Biochemist: A phenylalanine sits on a helix of our target, the tRNA(adenine(34)) deaminase from Ostreococcus, in a site otherwise rich in arginines. The binder is a 72-residue miniprotein.

The target sequence is MSRVSVVRAALAGARAWTRERARGRGPGARGRRSGATTRAVEGSSDGSGSSDESSDGSTASTASLDASRMRRALEIARFGGARGEVPIGAVIVENDTGRVVAACANACERDGDPTAHAELRAIRMGAETLGNWRHLRKTTMYVTLEPCAMCAGGILQARVGRVVYGAKNALLGADGSWVSVLRKSDAVDESAATTTRPHAFSPDLDVTGGVLAEETGALMKEFFRARRERPMGDAGRFEEKG

The starting binder is MKEYIEDDIKVEDNGKRYIVKSEAAIMEYEEGEDPNEYELRLIPLNEDDIEAVERFMAKAFQLLDKLLEEKK

Computed backbone of the complex, before any changes:
Amino acid sequence: MSRVSVVRAALAGARAWTRERARGRGPGARGRRSGATTRAVEGSSDGSGSSDESSDGSTASTASLDASRMRRALEIARFGGARGEVPIGAVIVENDTGRVVAACANACERDGDPTAHAELRAIRMGAETLGNWRHLRKTTMYVTLEPCAMCAGGILQARVGRVVYGAKNALLGADGSWVSVLRKSDAVDESAATTTRPHAFSPDLDVTGGVLAEETGALMKEFFRARRERPMGDAGRFEEKG
Amino acid sequence: MKEYIEDDIKVEDNGKRYIVKSEAAIMEYEEGEDPNEYELRLIPLNEDDIEAVERFMAKAFQLLDKLLEEKK
């Protein structure tokens, strides 16, 4: 049977299949991962800053999971970039299960909507998948670039429990690069006019930056370099032979 | 080699390499020597429906996690 036939047969049965499988399978698995299966690394995680973090032996596991999930967001970013979007990707996972509830790229060009950022699209998809948007408080968002002020506000409003980002957004980032919206600045406001109170909905948002920052930053740099330097493509021009 | 079908998605399990397929896209996953190092590639098949590809990616990640956990 060809691959096409198998896929079509699966799609034809989708409704009946999903009814039987709505809950999914529990973990129950016991397979062995290659090699690096289990060394918990001792020591504090990021060592400070986070509210109640004082991780025990799971600090290295958290860093490993964060990197693994950032690679997923990175692949989504590449998908968007290949389609002409700024290559930013976002993934949202449930904290307790690791279940992925959203995976989105930017869609600003597709939608003609300058606010269609990966983070906001992922919040909407995640809320839909969860069936109760308040469950976003028990999720972590992985996004390849430091959120801008708009998305930082959206993350806080949605009560996302944790945000992990890759490269800094020097121009527009809202975790201190341009402004400090995503979390409080450590610097006490000296002018009082810029005093920032904790966000009413997300006063204790957990934020981690810099995960795979070199790789996620390189994707951004290459995208904008290619736009500046892309030749007209006399030889590599899109071929109309259809 | 194992093959699974779940939610209209076919999974081919070849040990360290997994191929997850739907009509929207194909996702290839290959484990490296370090569990933090793997290669992931998306091959979109539906050029007109970005959301279908995105929803596929979310489900494919769920299935990969389930399969990787079963290997433990």

Structural biologist: Every structure and outcome here is computed, and none is measured. The binder's helix and one strand meet the target around Phe79, with acidic side chains reaching to nearby arginines. Each candidate is compared with the template, the best design so far.

Biochemist: Take the binder swaps isoleucine 5 to leucine and glutamate 54 to tryptophan. Ile5 has no steady contact, while Glu54 lies against target Ala103 and Cys104, hydrogen-bonds to the Ala105 backbone and pairs with Arg121. Do they weaken or strengthen the grip?

Structural biologist: They weaken the predicted grip greatly, and no reliable arrangement emerges. Tryptophan is bulky and cannot form that salt bridge, a likely cause, though neither swap is isolated.

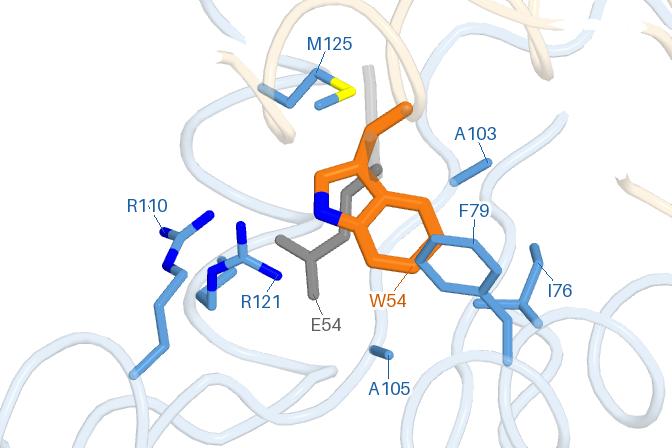
Glutamate 54 to tryptophan near target Ala103, Ala105 and Arg121, with the old side chain gray, the new orange and target residues blue. Here and below, any dashes link polar atoms that lie close in one sampled model; a bond that most other predictions lack is treated as absent in the text.

Biochemist: Would glutamate 37 to aspartate, at a loop position with no steady target contact, strengthen binding?

Structural biologist: Yes, predicted binding strengthens, and this becomes the template. The binder shifts, but Asp37 makes no lasting contact either, so the contacts leave the gain unexplained.

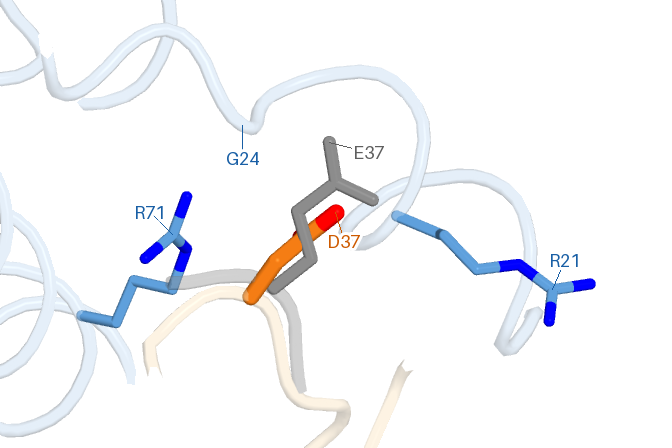
Glutamate 37 to aspartate, overlaid near target Arg21 and Arg71.

Biochemist: Helical Asp65 forms a salt bridge with target Arg72. What is the expected affinity change for aspartate 65 to proline?

Structural biologist: A predicted decrease. Proline only grazes Arg72, and the shifted binder loses hydrogen bonds to target Ser68 and Glu75. Removing the charge probably hurts, and proline may also distort the helix.

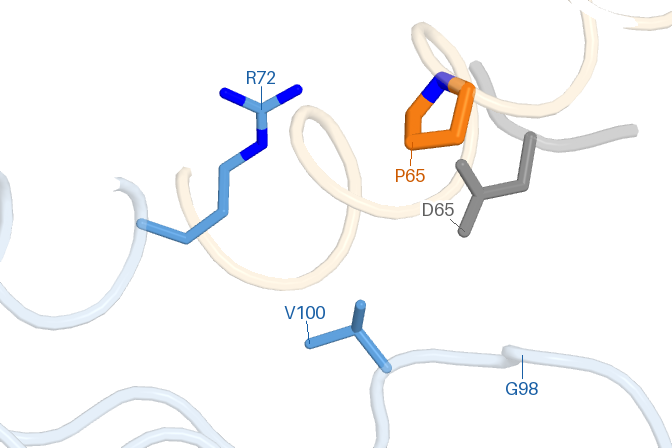
Aspartate 65 to proline, near target Arg72 and Val100.

Biochemist: On the strand, Leu40 rests against target Arg72 and Glu75, and Arg41 against Trp17. How do leucine 40 to phenylalanine and arginine 41 to methionine look?

Structural biologist: Very poor: the prediction cannot place the binder with confidence. The ring may crowd the strand, but losing the arginine could matter too.

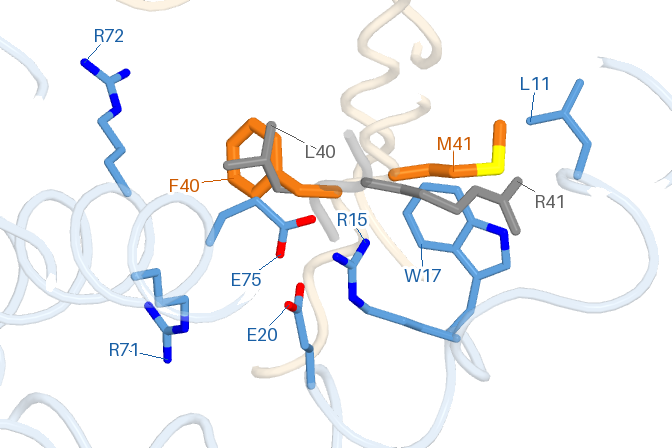
Leucine 40 to phenylalanine and arginine 41 to methionine, overlaid near target Trp17, Arg72 and Glu75.

Biochemist: Does glutamate 39 to aspartate, at a strand position without steady contact, loosen or tighten the grip?

Structural biologist: Neither; the modelled grip is essentially unchanged, and the template stays. Despite a shift in pose, the shorter acid also finds no partner.

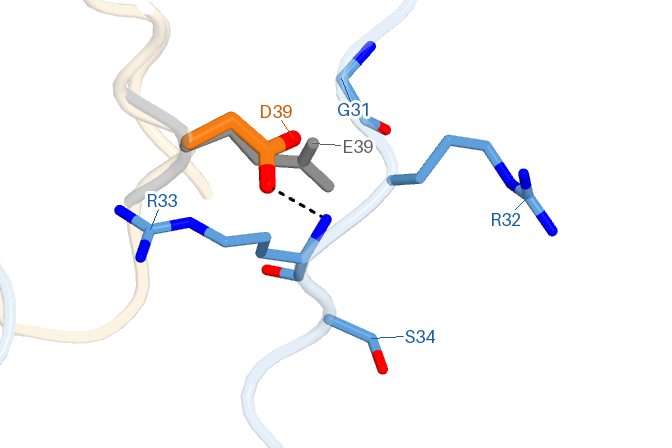
Glutamate 39 to aspartate, overlaid near target Arg32 and Arg33.

Biochemist: Tyr38 hydrogen-bonds to target Ser68 and leans on Arg71, Leu40 meets Arg72 and Glu75, and Ile43 brushes Ala10. Would tyrosine 38 to aspartate, leucine 40 to glutamate and isoleucine 43 to alanine help?

Structural biologist: No, the predicted grip weakens. The binder docks differently, with Asp38 pairing with target Arg78, Ala43 against Leu11 and Glu40 just reaching Leu11. An acid at 40 may be unwelcome beside target Glu75.

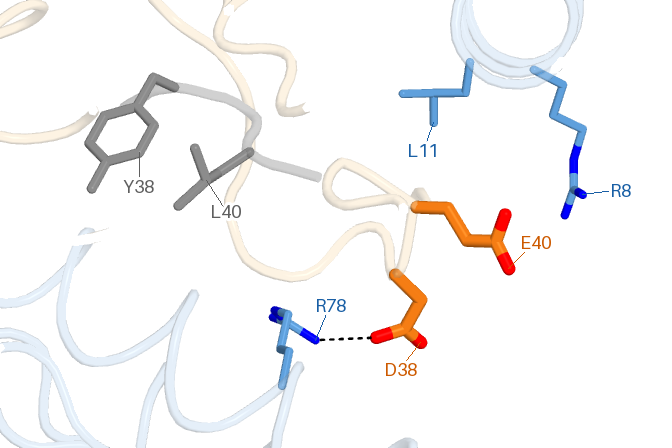
Tyrosine 38 to aspartate and leucine 40 to glutamate, overlaid near target Leu11 and Arg78.

Biochemist: What affinity change do you expect from tyrosine 38 to glutamine with methionine 57 to tyrosine? Tyr38 holds target Ser68 and Arg71, and helical Met57 lies against Glu75 and Ile76.

Structural biologist: A large predicted increase, giving a new template. Gln38 still hydrogen-bonds to Ser68. Tyr57 keeps methionine's partners, adds target Arg72 and Ala103, and hydrogen-bonds to the Arg72 backbone. A ring with a polar tip plausibly fills this spot better, though the two swaps share the credit.

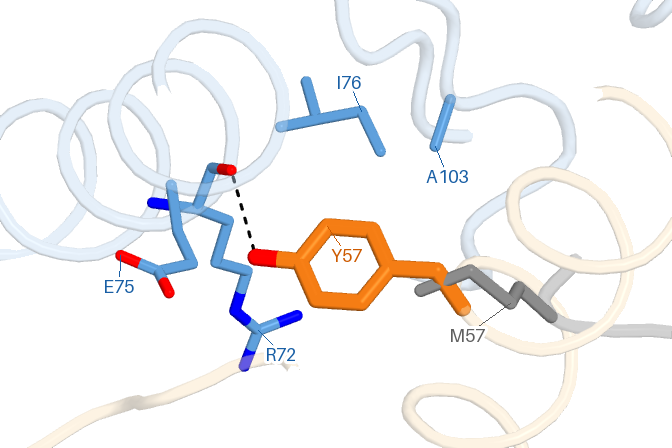
Methionine 57 to tyrosine, among target Arg72, Glu75, Ile76 and Ala103.

Biochemist: Arg41 now grazes target Glu75, Glu51 bridges Arg110 and Arg121, and Ala58 lightly meets Val100, Ala102 and Ala103. How about arginine 41 to asparagine, glutamate 51 to tryptophan and alanine 58 to leucine?

Structural biologist: Predicted binding deteriorates sharply, leaving no trustworthy complex. Tryptophan cannot replace the salt bridges, and leucine may not fit where alanine does.

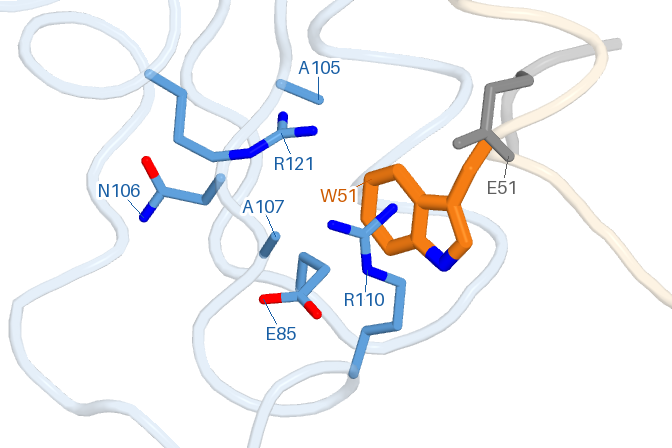
Glutamate 51 to tryptophan, near target Arg110 and Arg121.

Biochemist: Do asparagine 14 to phenylalanine and aspartate 48 to phenylalanine weaken or strengthen the grip? Neither loop position steadily touches the target.

Structural biologist: They weaken it greatly in the prediction, and the binder's placement becomes uncertain. The contacts offer no explanation; perhaps these loops need small polar residues to keep their shape.

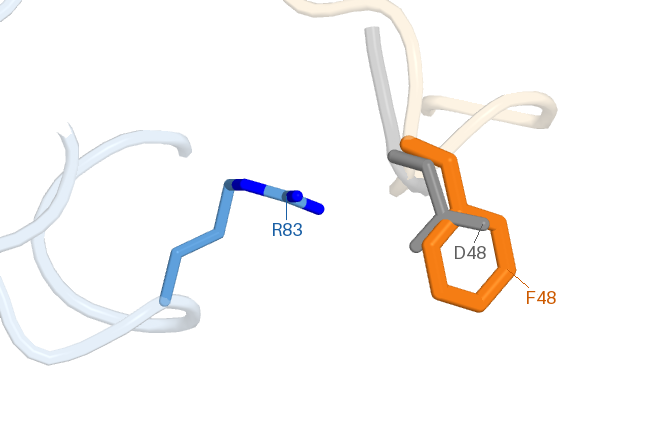
Aspartate 48 to phenylalanine, overlaid near target Arg83.

Biochemist: Would glutamate 28 to leucine, glutamate 39 to threonine and leucine 40 to isoleucine strengthen binding? Only Leu40 has steady partners, target Arg72 and Glu75.

Structural biologist: Yes, modelled binding improves, and all three enter the template. Ile40 adds target Arg71, and the shifted binder brings Ile26 against Ala10 and Leu11, while Leu28 and Thr39 remain without partners. Threonine and isoleucine both favor strands, which may steady this edge.

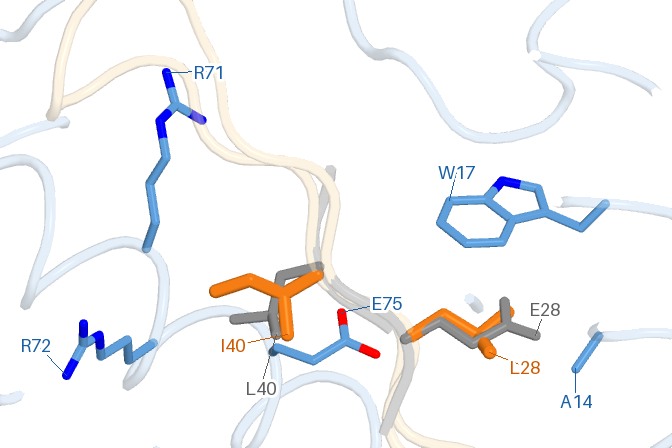
Leucine 40 to isoleucine and glutamate 28 to leucine, overlaid near target Trp17, Arg71, Arg72 and Glu75.

Biochemist: Leu42 lies against target Phe79 and Glu75, hydrogen-bonding to the latter through its backbone, and Glu47 pairs with Arg83. What is expected for leucine 42 to aspartate with glutamate 47 to aspartate?

Structural biologist: A large fall in predicted affinity, with no dependable docking. Asp42 would bring charge to a nonpolar contact beside another acid, and Asp47 may fall short of Arg83.

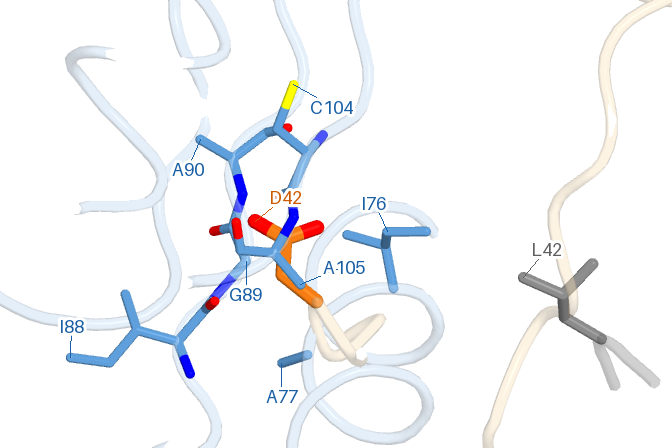
Leucine 42 to aspartate, overlaid near target Ile76, Ala77 and Cys104.

Biochemist: How do glutamate 30 to arginine and asparagine 36 to aspartate look? Glu30 has no steady partner, and the Asn36 backbone hydrogen-bonds to target Arg71.

Structural biologist: Very poor, with no convincing complex predicted. Aspartate could keep a backbone bond, so I suspect the added arginine facing an arginine-rich target, but cannot separate them.

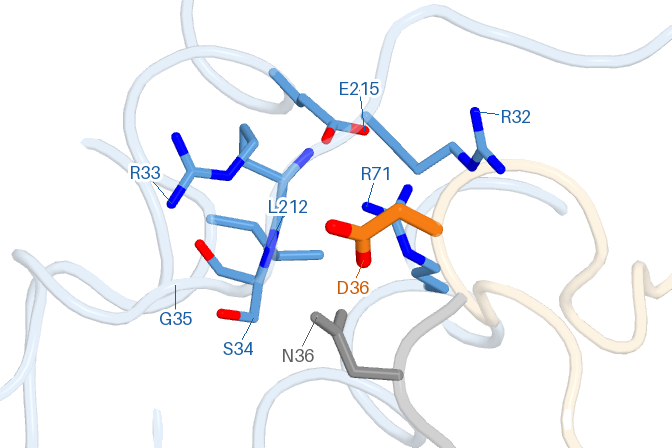
Asparagine 36 to aspartate, overlaid near target Arg32, Arg33 and Arg71.

Biochemist: Asn14 is free of the target, Pro35 skims its Ser64 and Ser68, and Glu54 holds Ala105 and Arg121. Do asparagine 14 to isoleucine, proline 35 to isoleucine and glutamate 54 to valine loosen or tighten the grip?

Structural biologist: They loosen the computed grip drastically, and the binder finds no clear seat. Like tryptophan, valine lacks the carboxylate that probably anchors position 54, although both loop swaps are also suspects.

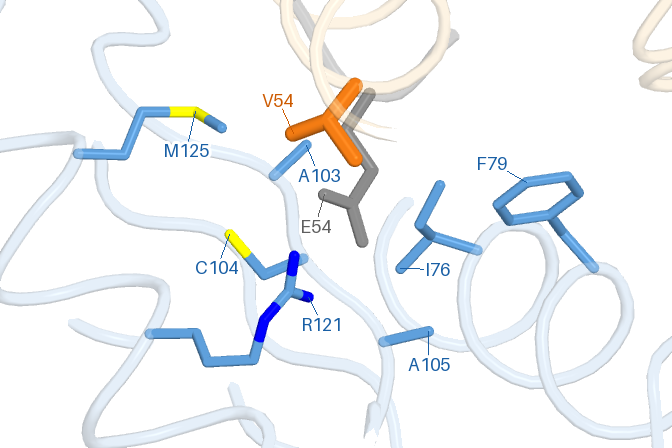
Glutamate 54 to valine, overlaid near target Ala103, Ala105 and Arg121.

Biochemist: Would isoleucine 26 to tyrosine, arginine 55 to serine and phenylalanine 61 to threonine help? Ile26 meets target Ala10 and Leu11, Arg55 lies along Met125 and pairs with Glu128, and Phe61 covers Arg72.

Structural biologist: No, predicted binding is far weaker, without a credible pose. The helix would lose a salt bridge and considerable contact surface, while tyrosine may crowd position 26.

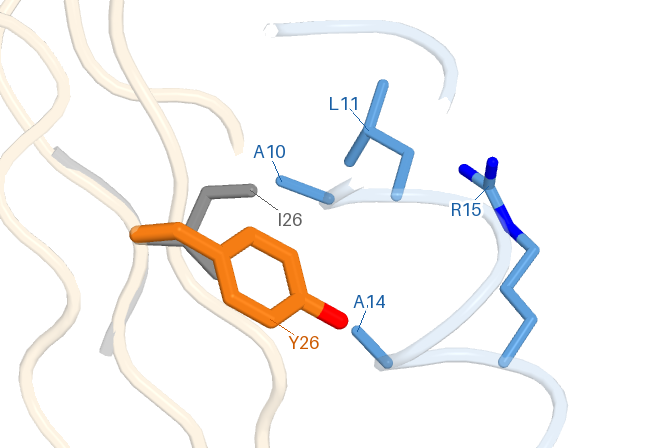
Isoleucine 26 to tyrosine, overlaid near target Ala10 and Leu11.

Biochemist: What change is expected from leucine 28 to glycine, arginine 41 to tyrosine and valine 53 to leucine? Leu28 has no steady contact, Arg41 brushes target Glu75, and Val53 rests on Phe79.

Structural biologist: A decrease in predicted affinity. Leu53 keeps Phe79, Tyr41 meets target Val7 and Leu11, and Gly28 skims Val6 and Ala10. However, Ile26 trades Ala10 and Leu11 for Trp17, and Leu42 stops resting against Glu75. The new contacts apparently fail to make up for that rearrangement.

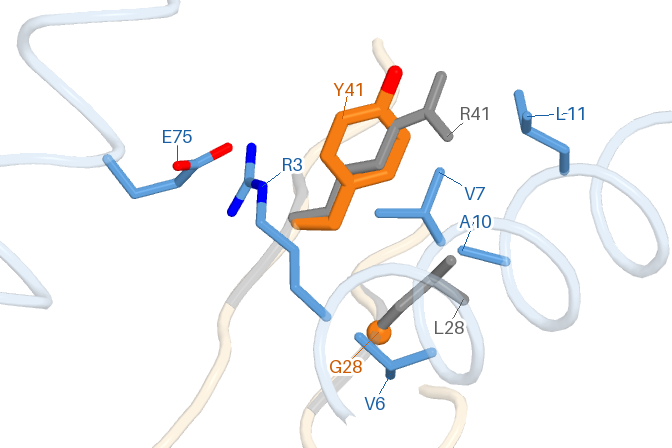
Arginine 41 to tyrosine and leucine 28 to glycine, overlaid near target Val6, Val7, Ala10 and Leu11.

Biochemist: How do tyrosine 29 to valine, glutamate 30 to glutamine and leucine 45 to tyrosine look? None of those positions steadily contacts the target.

Structural biologist: Modelled binding deteriorates badly. Gln30 reaches target Trp17 and Tyr45 reaches Val7, but Gln38 loses its bond to Ser68, Ile40 leaves Arg71 and Tyr57 slips off Arg72. The shift seems to sacrifice central contacts for peripheral ones.

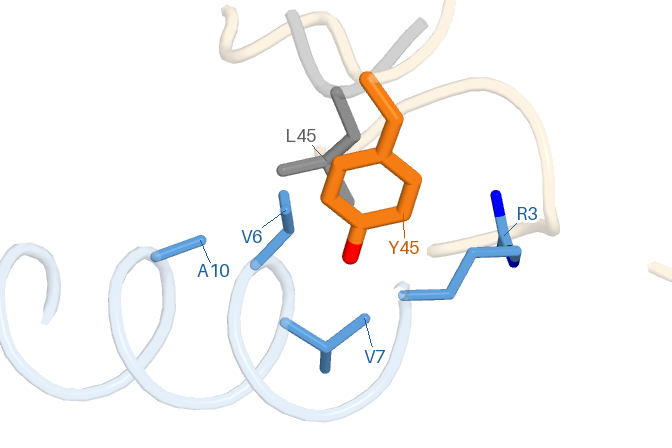
Leucine 45 to tyrosine, near target Val6, Val7 and Ala10.

Biochemist: Do glutamate 30 to arginine, isoleucine 40 to phenylalanine and leucine 45 to serine weaken or strengthen the grip? Only Ile40 is engaged, with target Arg71, Arg72 and Glu75.

Structural biologist: They weaken the predicted grip greatly. Phe40 keeps those partners and Ser45 grazes target Val6, but Arg30 lands against target Arg21, and Ile26 loses Leu11. Repulsion between the arginines may contribute.

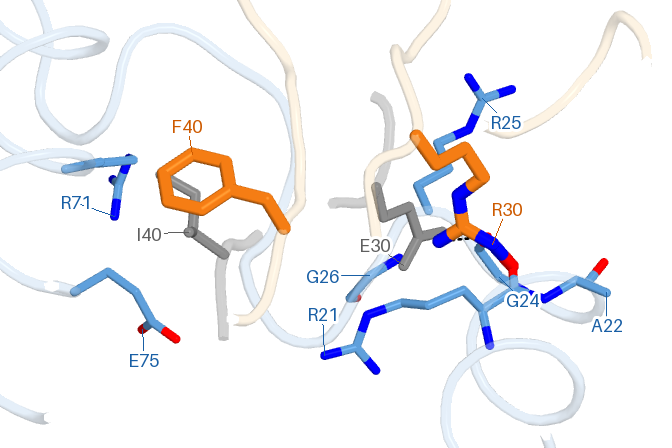
Isoleucine 40 to phenylalanine and glutamate 30 to arginine, near target Arg21, Arg71 and Glu75.

Biochemist: Which design is best overall?

Structural biologist: The template carrying Leu28, Asp37, Gln38, Thr39, Ile40 and Tyr57, predicted to bind far better than the start, with a confidently modelled interface.

Its sequence is MKEYIEDDIKVEDNGKRYIVKSEAAIMLYEEGEDPNDQTIRLIPLNEDDIEAVERFYAKAFQLLDKLLEEKK

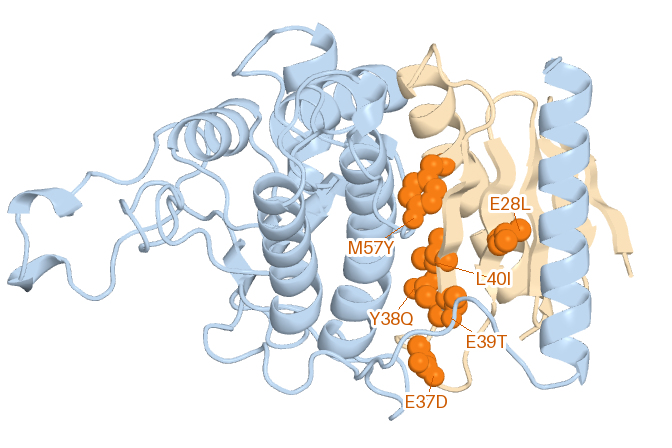
The final complex, with the target pale blue, the binder pale orange and side chains differing from the start as orange spheres.

Biochemist: So what does this target want from a binder?

Structural biologist: The predictions favor a nonpolar center, with binder Leu42, Pro44, Ile50 and Val53 around target Phe79. Beside it, they favor Tyr57 and Phe61 against target Arg72, an aliphatic residue at 40, a hydrogen-bonding side chain at 38 for Ser68, and Ile26 against Ala10 and Leu11.

Around that center they favor complementary charges: binder Glu47 for target Arg83, Glu51 and Glu54 for Arg110 and Arg121, Asp65 for Arg72, and Arg55 for Glu128. They disfavor removing those charges, acids at 40 or 42, phenylalanine at 40, proline at 65, replacing Glu30, and bulky nonpolar residues in the binder's polar loops. Most of these swaps come in groups, so the lessons for single positions remain inferences.